# An antibody on TusB: what does each substitution do?

The surface this binder covers is a mixed one. Part is small and nonpolar, with exposed backbone between the side chains, and part is a strand and helix edge rich in glutamate. The target is TusB from Methylococcales, a subunit of the sulfurtransferase complex that takes part in tRNA sulfur modification. The binder is an antibody Fv. Every structure and every outcome here is computed: the changes in binding are predictions, and none has been measured.

Target sequence, TusB: MGVLHLVSRSPGESLALAQCLERAGASDAVLLLEGGVYAAIKDSVLAPKLAGSMQCVTIHALAPDLRARGIAAEEVIAGVVLIEYEGFVELSILHNPIISWS

Starting antibody, heavy and light chains: VH: EVKLDETGGGLVQPGRPMKLSCVASGFGFRDYYMNWVRQSPEKGLEWVAQIETDFYDYETYYSDSVKGRFTISRDDSKSSVYLQMNNLRAEDMGIYYCTSEPYHFDYWGQGTLVTVSA VL: DVVMTQTPLSLPVSLGDQASISCRSSQSVVDENGINQLHWYLQKPGQSPKLLIYKASNRFSGVPDRFSGSGSGTDFTLKISRVEAEDLGVYFCSQSVNNTITFGGGTKLEIK

Predicted starting complex, target first:
Amino acid sequence: MGVLHLVSRSPGESLALAQCLERAGASDAVLLLEGGVYAAIKDSVLAPKLAGSMQCVTIHALAPDLRARGIAAEEVIAGVVLIEYEGFVELSILHNPIISWS
Amino acid sequence: EVKLDETGGGLVQPGRPMKLSCVASGFGFRDYYMNWVRQSPEKGLEWVAQIETDFYDYETYYSDSVKGRFTISRDDSKSSVYLQMNNLRAEDMGIYYCTSEPYHFDYWGQGTLVTVSA
Amino acid sequence: DVVMTQTPLSLPVSLGDQASISCRSSQSVVDENGINQLHWYLQKPGQSPKLLIYKASNRFSGVPDRFSGSGSGTDFTLKISRVEAEDLGVYFCSQSVNNTITFGGGTKLEIK
């Protein structure tokens, strides 16, 4: 059972995602939520690091938070898995521990 | 517990239609791309069709062997995916599985047999 | 379409042997993120296929460490370090680049 990493702040606000990606290992999942969903956009400053991490780590973004910010599907980095709240609940059941990065 | 339960298979004459259904439970169905994959002794495993999630406007993709004859659809409120098969041919015979693929968790049903015979 | 060629078609082994299965694609299976979208499945008799290895080298949850995947681009290998009875069945590779999926013809792992 891998770790679920929650990242709620954008790369412009915080080093949270960069620090998370340095420590996330195989079988871990990352969920971008709230302001953190801005990291999932193709022109994000961390887009290359995020794409490189996908070999071992599944990157998720919460679809309600993307919609609330007007981010369209074509703006999202290929390979980021878009999930609804039910998918978030599913991730929280399948991973242990759950770590928030801020 | 994850379950994918295919139904609707059986015996059909060439040129006739058939509709397959797959009901999912135990996971967040609406977040998953859904596929149909068929298996026959002659051709092994063949991907048939894929339907994407709501966020991607339920976009569909088909193998060349079924384009224009088969239609994949889904109903997220019923956690179901469907395959409408028109103008069935002998080469369409096989076991049809519904599957999901965007996560590490790869789910397959037990399959439903489609037999095409005069 | 991307054609997936597996060798051998049949692989007879004794229990405890090392086994090696090859998968070759007709074109690169590397996606726009630089990730090999090459996956391995095992189908045991009377069952549907089960995922073993994804993205060339990652073991799926619950898969024993005697299974390993390697390769890149067009040439890939699945290795089993010590074959056990539960490993018998048909192994398939697949690719999933560009929203199309193709499978290899399968390799039957069986007792000599």

Residues are numbered sequentially along each chain, not by an antibody scheme.

In the starting model, the heavy chain covers the acidic edge. Heavy R30 packs on target E84, and heavy D31 hydrogen-bonds to the backbone of target E84 and G87. Heavy F55 and Y56 pack around target A73 and L82, and heavy H104 hydrogen-bonds to target T58. The light chain sits near target A51, M54, Q55 and A78, where light N33, K55 and N58 all hydrogen-bond to target backbone.

## Light K55I with light S57T

Both substitutions fall in CDR-L2. Does this candidate improve on the starting design, the first running best?

Prediction: No, it is a poorer predicted binder, and the running best stays. Light K55 had bonded through its side chain to the backbone of target M54 and through its own backbone to Q55, while S57 only grazed Q55. The candidate's placement is too uncertain to read new contacts. Isoleucine cannot form lysine's side-chain hydrogen bond, a likely part of the loss.

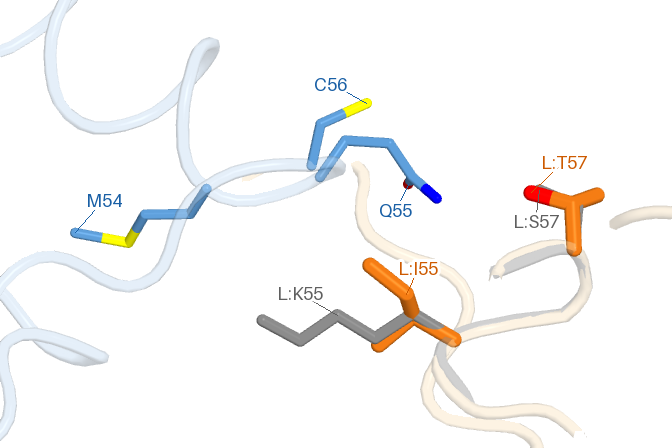
Light K55I and light S57T, with the old side chains gray, the new ones orange and target residues M54, Q55 and C56 blue. Here and below, any dashes link polar atoms that lie close in one sampled model; the text goes by what most predictions agree on, which may be fewer bonds.

## Heavy F27R with heavy F105R

One arginine enters CDR-H1 and another CDR-H3. What happens to predicted binding?

Prediction: It is stronger, and this candidate becomes the running best. Heavy F27 had made only light contact with target E86 and E90; R27 packs on both and on V89. Heavy R105 lightly touches H60, E90 and L91, where F105 had no steady contact. The backbone bond from heavy G28 to E90 disappears. Positive charge beside glutamates probably helps, though the two arginines were not separated.

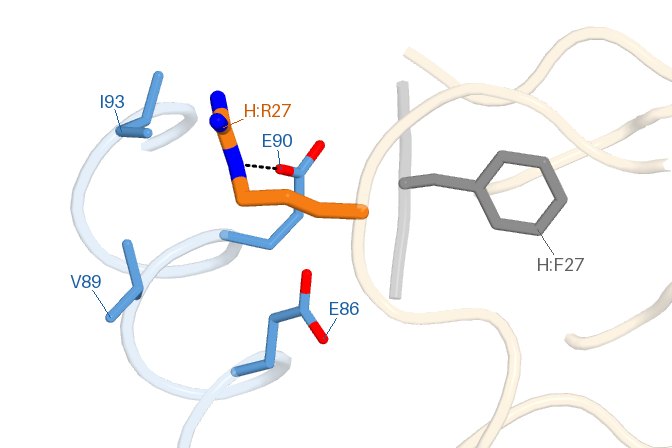
Heavy F27R beside target residues E86, V89, E90 and I93.

## Heavy G28P with light K55T

Proline replaces glycine in CDR-H1, and threonine replaces lysine in CDR-L2. Is the pair tolerated?

Prediction: It is not; predicted affinity falls by a large margin, and the running best is kept. Heavy G28 had only brushed target E86, whereas light K55 held the M54 backbone and packed on Q55. Neither new residue has a dependable modelled position. Threonine is polar but much shorter than lysine, so it may not reach the same partner; proline's rigidity could also contribute.

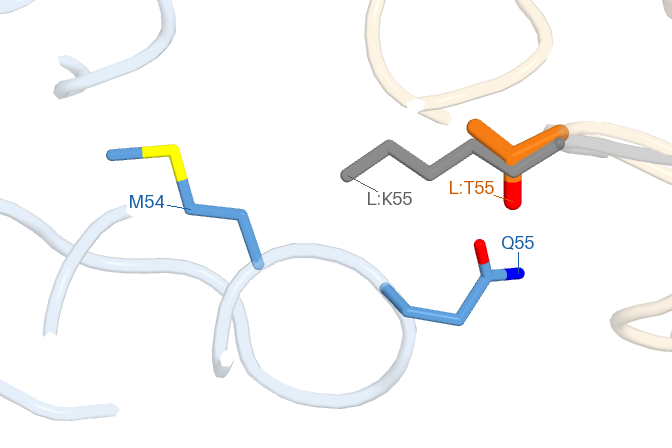
Light K55T laid onto the earlier pose, near target residues M54 and Q55.

## Heavy R27L with light K55R

Leucine replaces the CDR-H1 arginine, while light residue 55 keeps its positive charge as arginine. Is charge enough there?

Prediction: Apparently not, as the candidate is predicted to weaken binding greatly and is not carried forward. The modelled pose shifts. Light R55 leaves M54 and Q55 to bond with the backbone of target G70 and pair with E75, while heavy L27 loses its contacts with E86, V89 and E90. Heavy D54 and F55 also lose R67. Arginine's different size and shape may favor the new partners, but the leucine could share the blame.

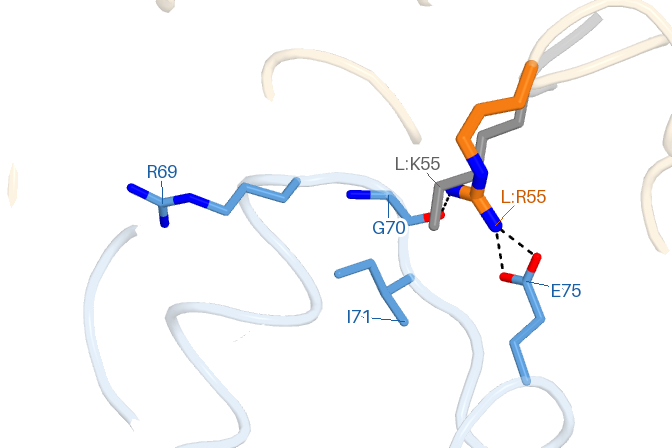
Light K55R, with the old binder laid onto the new pose, near target residues R69, G70, I71 and E75.

## Heavy D31E with heavy Y56N

The CDR-H1 acid gains length, and a CDR-H2 tyrosine becomes asparagine. How does the candidate compare?

Prediction: It underperforms the running best in silico by a wide margin, so nothing changes hands. Heavy E31 still packs on target I83 and bonds to the backbone of E84, and also of G87, but its negative charge now lies close to E90. Heavy N56 only grazes A73 and L82, on which Y56 had packed, and heavy D54 loses its salt bridge with R67. Repulsion between like charges is one plausible cost; the pair leaves the shares unknown.

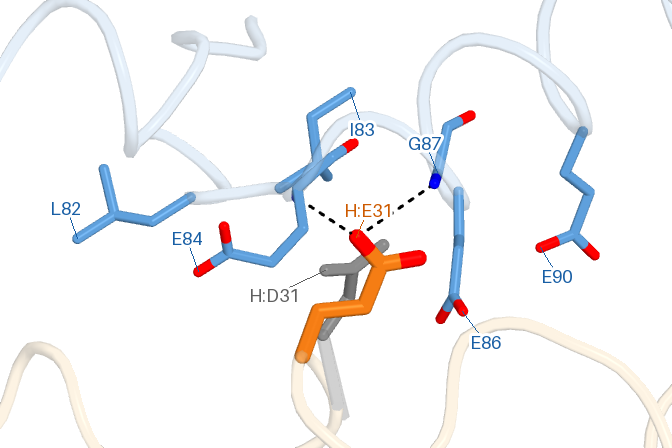
Heavy D31E near target residues L82, I83, E84, E86, G87 and E90.

## Heavy G28A with heavy H104P

Alanine enters CDR-H1, and proline replaces a CDR-H3 histidine that hydrogen-bonds to the target. How does the candidate fare?

Prediction: It outperforms the running best in silico and takes its place. Heavy A28 packs on target E90, where G28 had only brushed E86. Heavy P104 gives up the bond to T58 but still packs on it. Alanine's added methyl group may offer useful packing, though the gain belongs to the pair.

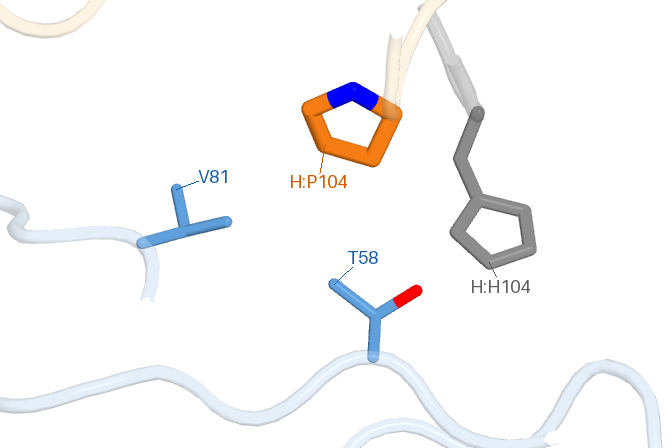
Heavy H104P near target residues T58 and V81.

## Heavy E101L with light S96D

One substitution lies in CDR-H3 and the other in CDR-L3. Do they matter?

Prediction: Hardly; predicted binding is about the same, and the running best remains. None of the four residues, old or new, makes a steady contact with the target. That lack of contact is the likely reason that even these changes of charge have little effect.

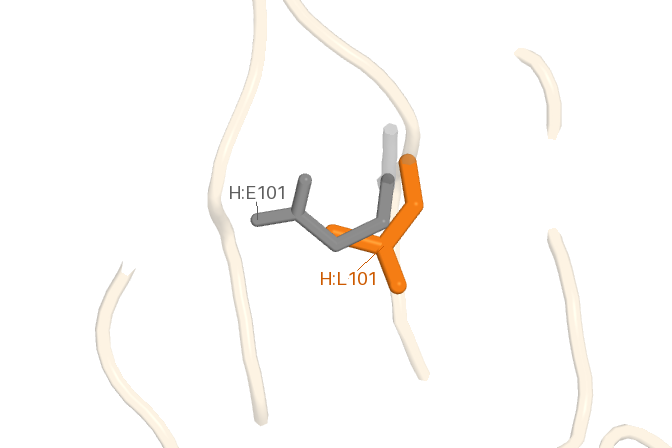
Heavy E101L, with no target residue close enough to be drawn.

## Heavy A28R with heavy R30M

Within CDR-H1, arginine arrives at one position and leaves another. Does the exchange pay?

Prediction: No, this is a poorer predicted binder, and the running best stays. Heavy R28 gains a salt bridge with target E86, but heavy M30 keeps only packing on E84, where R30 also had a salt bridge. Heavy R27 loses V89, and light K55 loses its packing on Q55. Uncharged methionine cannot replace the lost charge pairing, which may outweigh the new one.

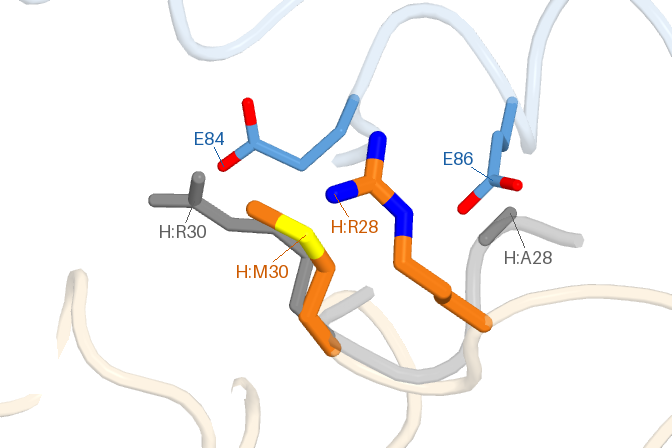
Heavy A28R and heavy R30M, with the old binder laid onto the new pose, near target residues E84 and E86.

## Heavy R27Y with heavy D31L

Two charged CDR-H1 residues become tyrosine and leucine. Can packing take over?

Prediction: Not here; predicted affinity falls sharply, and the candidate is set aside. The pose shifts. Heavy Y27 merely touches target L94, and heavy L31 packs on I83, G87 and L91 without D31's bonds to the backbone of E84 and G87. Heavy R30 moves from E84 to E86 and E90. Leucine has no polar group to satisfy that backbone, a probable cost, although Y27 may add its own.

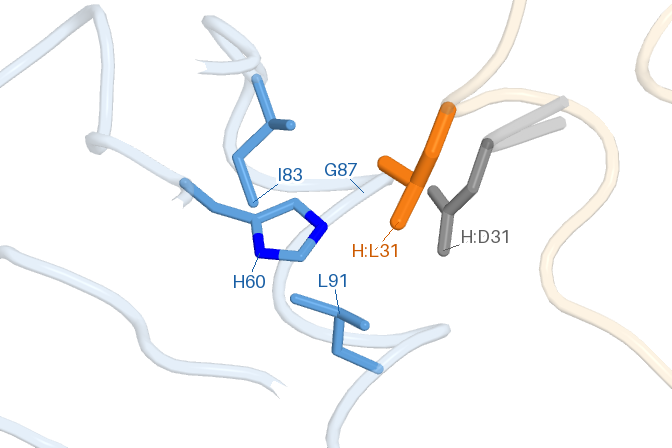
Heavy D31L, with the old binder laid onto the new pose, near target residues H60, I83, G87 and L91.

## Heavy R27H with heavy Y56I

Histidine enters CDR-H1, and isoleucine replaces a CDR-H2 tyrosine. Does trimming both side chains hurt?

Prediction: Not noticeably; the candidate ranks level with the running best, which is retained. Heavy H27 only grazes target E90, and I56 only grazes A73. Heavy F55 also loses A72, while the backbone of heavy A28 gains a bond to E90. That new bond may offset some lost packing.

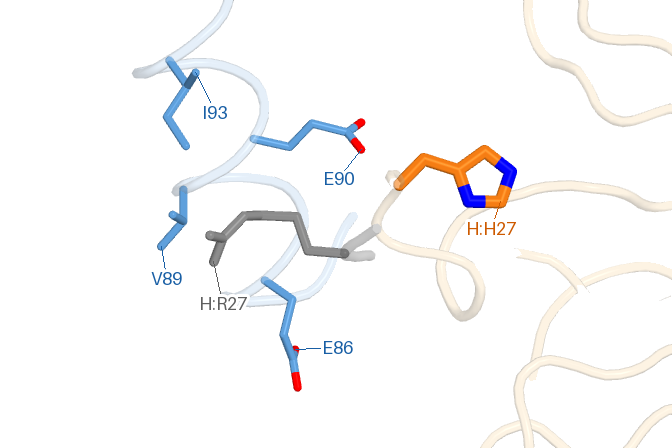
Heavy R27H near target residues E86, V89, E90 and I93.

## Heavy D31E with light Y54L

The longer acid returns in CDR-H1, now beside a substitution in the light-chain framework. What follows?

Prediction: Binding is again predicted to weaken by a large margin, and the running best holds. Heavy E31 keeps its packing on target I83 and its bonds to the backbone of E84 and G87, while light residue 54 has no steady contact before or after. Nearby, heavy R27 loses V89 and heavy A28 loses E90; on the light chain, E32 loses A78. The contacts do not fully explain so large a drop; glutamate's extra length may fit poorly.

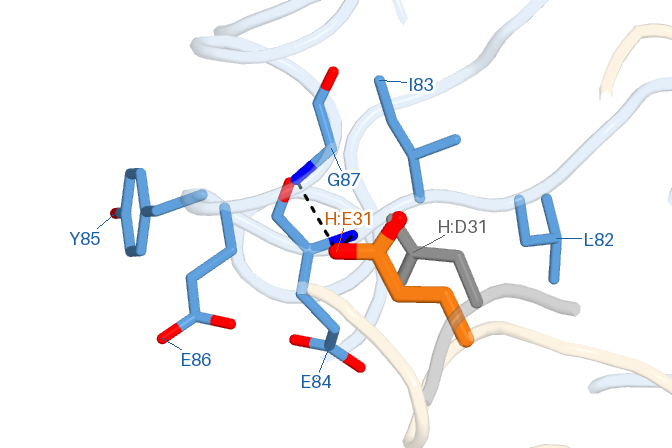
Heavy D31E near target residues L82, I83, E84, Y85, E86 and G87.

## Heavy R27H with heavy R105K

Histidine again replaces arginine in CDR-H1, while CDR-H3 swaps arginine for lysine. Any difference?

Prediction: Essentially none, so the running best is unchanged. Heavy H27 gives up most of R27's packing and only grazes target E86. Heavy K105 forms a salt bridge with E90, where R105 had lightly touched L91. The new charge pairing may compensate for the weaker contact at 27.

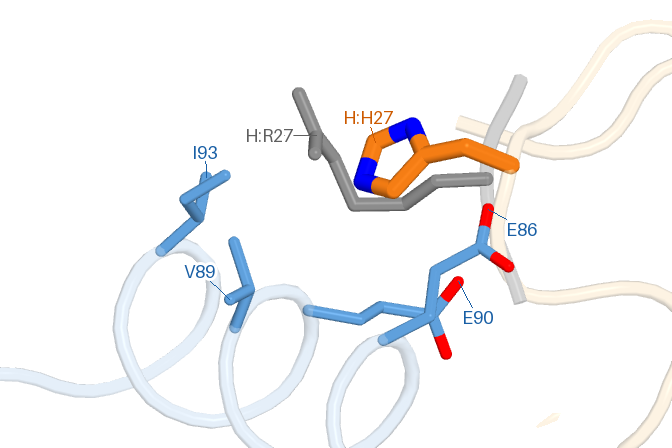
Heavy R27H in the variant with heavy R105K, near target residues E86, V89, E90 and I93.

## Heavy R27F with heavy E52K

Heavy residue 27 returns to the starting phenylalanine, and a CDR-H2 glutamate becomes lysine. Which way does predicted binding move?

Prediction: The candidate is predicted to strengthen binding and becomes the running best. Heavy F27 only grazes target E86 and E90, giving up R27's broader packing, and residue 52 has no steady contact in either form. The backbone of heavy A28 gains a bond to E90, but the same bond appeared with R27H and Y56I without a net gain. Contacts alone therefore do not explain the result. Replacing a negative charge with a positive one may suit this glutamate-rich target at longer range.

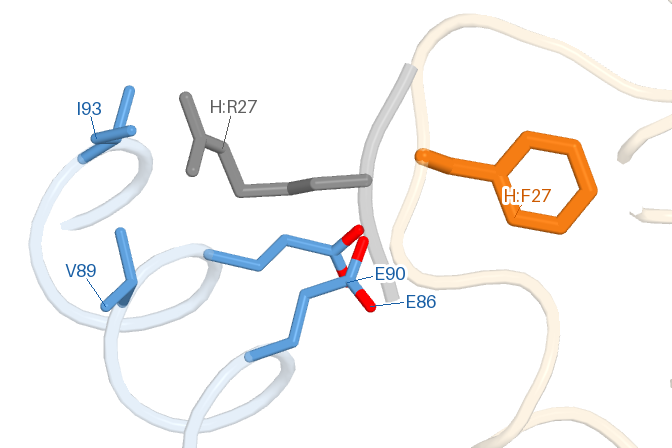
Heavy R27F near target residues E86, V89, E90 and I93.

## Heavy Y103N with light N33R

A CDR-H3 tyrosine becomes asparagine, and a CDR-L1 asparagine becomes arginine. Is there room?

Prediction: The candidate is a far poorer predicted binder, and the running best stays. Heavy residue 103 grazes target T58 in both forms. Light R33 keeps the bond to the backbone of A78 and packs on that residue, but loses A51. Heavy R105 gains a salt bridge with E90 as heavy R30 loses its own with E84. Arginine may simply be too bulky where asparagine fitted.

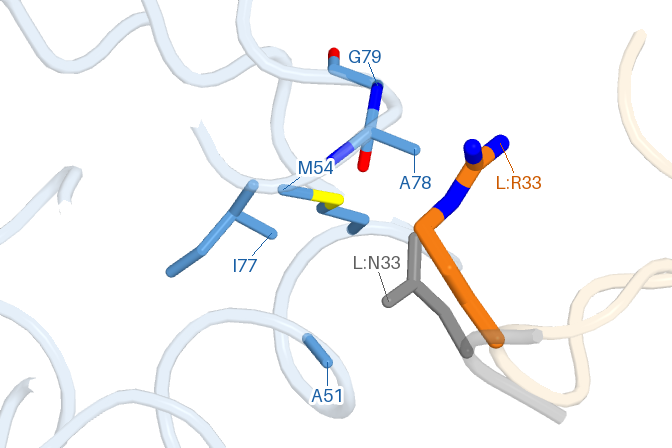
Light N33R near target residues A51, M54, I77, A78 and G79.

## Heavy Y103P with light V30L

Proline takes the same CDR-H3 position, and a CDR-L1 valine becomes leucine. What changes?

Prediction: Very little; predicted binding is about equal, and the running best is kept. Heavy P103 loses a light touch on target T58, and light residue 30 has no steady contact either way. Heavy R105 gains packing on V81 while heavy Y32 loses its packing on E90. With so little contact at either site to begin with, a small effect is plausible.

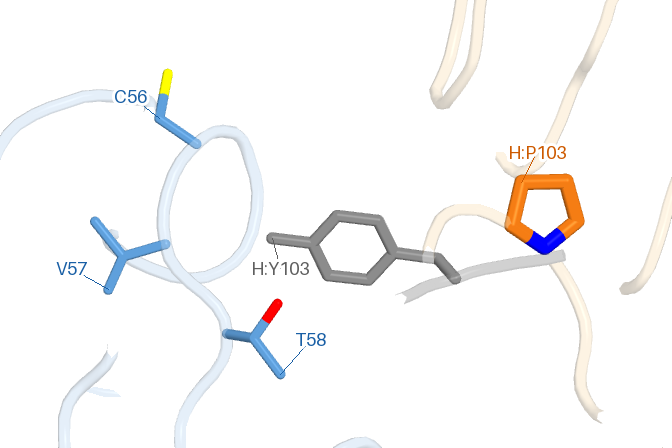
Heavy Y103P near target residues C56, V57 and T58.

## The overall best

The best design is the candidate that introduced heavy R27F and E52K. It differs from the start by heavy G28A, E52K, H104P and F105R, and is predicted to bind far more strongly, with a confidently modelled interface.

Final antibody, heavy and light chains: VH: EVKLDETGGGLVQPGRPMKLSCVASGFAFRDYYMNWVRQSPEKGLEWVAQIKTDFYDYETYYSDSVKGRFTISRDDSKSSVYLQMNNLRAEDMGIYYCTSEPYPRDYWGQGTLVTVSA VL: DVVMTQTPLSLPVSLGDQASISCRSSQSVVDENGINQLHWYLQKPGQSPKLLIYKASNRFSGVPDRFSGSGSGTDFTLKISRVEAEDLGVYFCSQSVNNTITFGGGTKLEIK

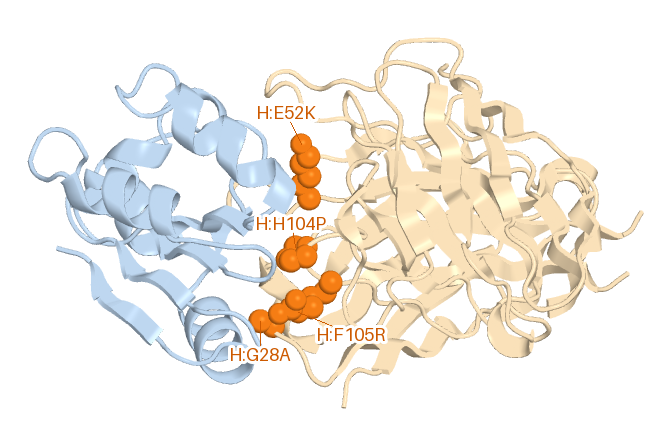
The whole final complex, with the target pale blue, the binder pale orange and the side chains that differ from the start shown as orange spheres.

## What this target wants from a binder

The predictions favor keeping light K55. Isoleucine, threonine and arginine all accompany losses, and none shows lysine's bond to the backbone of target M54. Light N33 also looks worth keeping: a compact polar side chain suits the space by A51 and A78, though arginine was tried only alongside another change.

On the heavy chain, D31 is the clearest position to preserve. Glutamate fares badly in two different pairs and leucine in one, so both the acid and its short length seem to matter. R30 supplies a positive charge to E84, and its replacement by methionine coincides with a loss. At 28, small alanine is favored, while proline and arginine accompany losses, again with the doubt that paired changes bring.

F55 and Y56 provide packing around A73 and L82, yet isoleucine at 56 was tolerated in one pair, so tyrosine may not be essential. Position 27 is fairly permissive: histidine and phenylalanine both work in some pairs, and arginine's wider contact is not required. Positive charge at 105, and perhaps at 52, is compatible with the glutamate-rich edge. The changes to avoid are those that cost the bonds to target backbone, add bulk by A51, or lengthen the acid at heavy 31.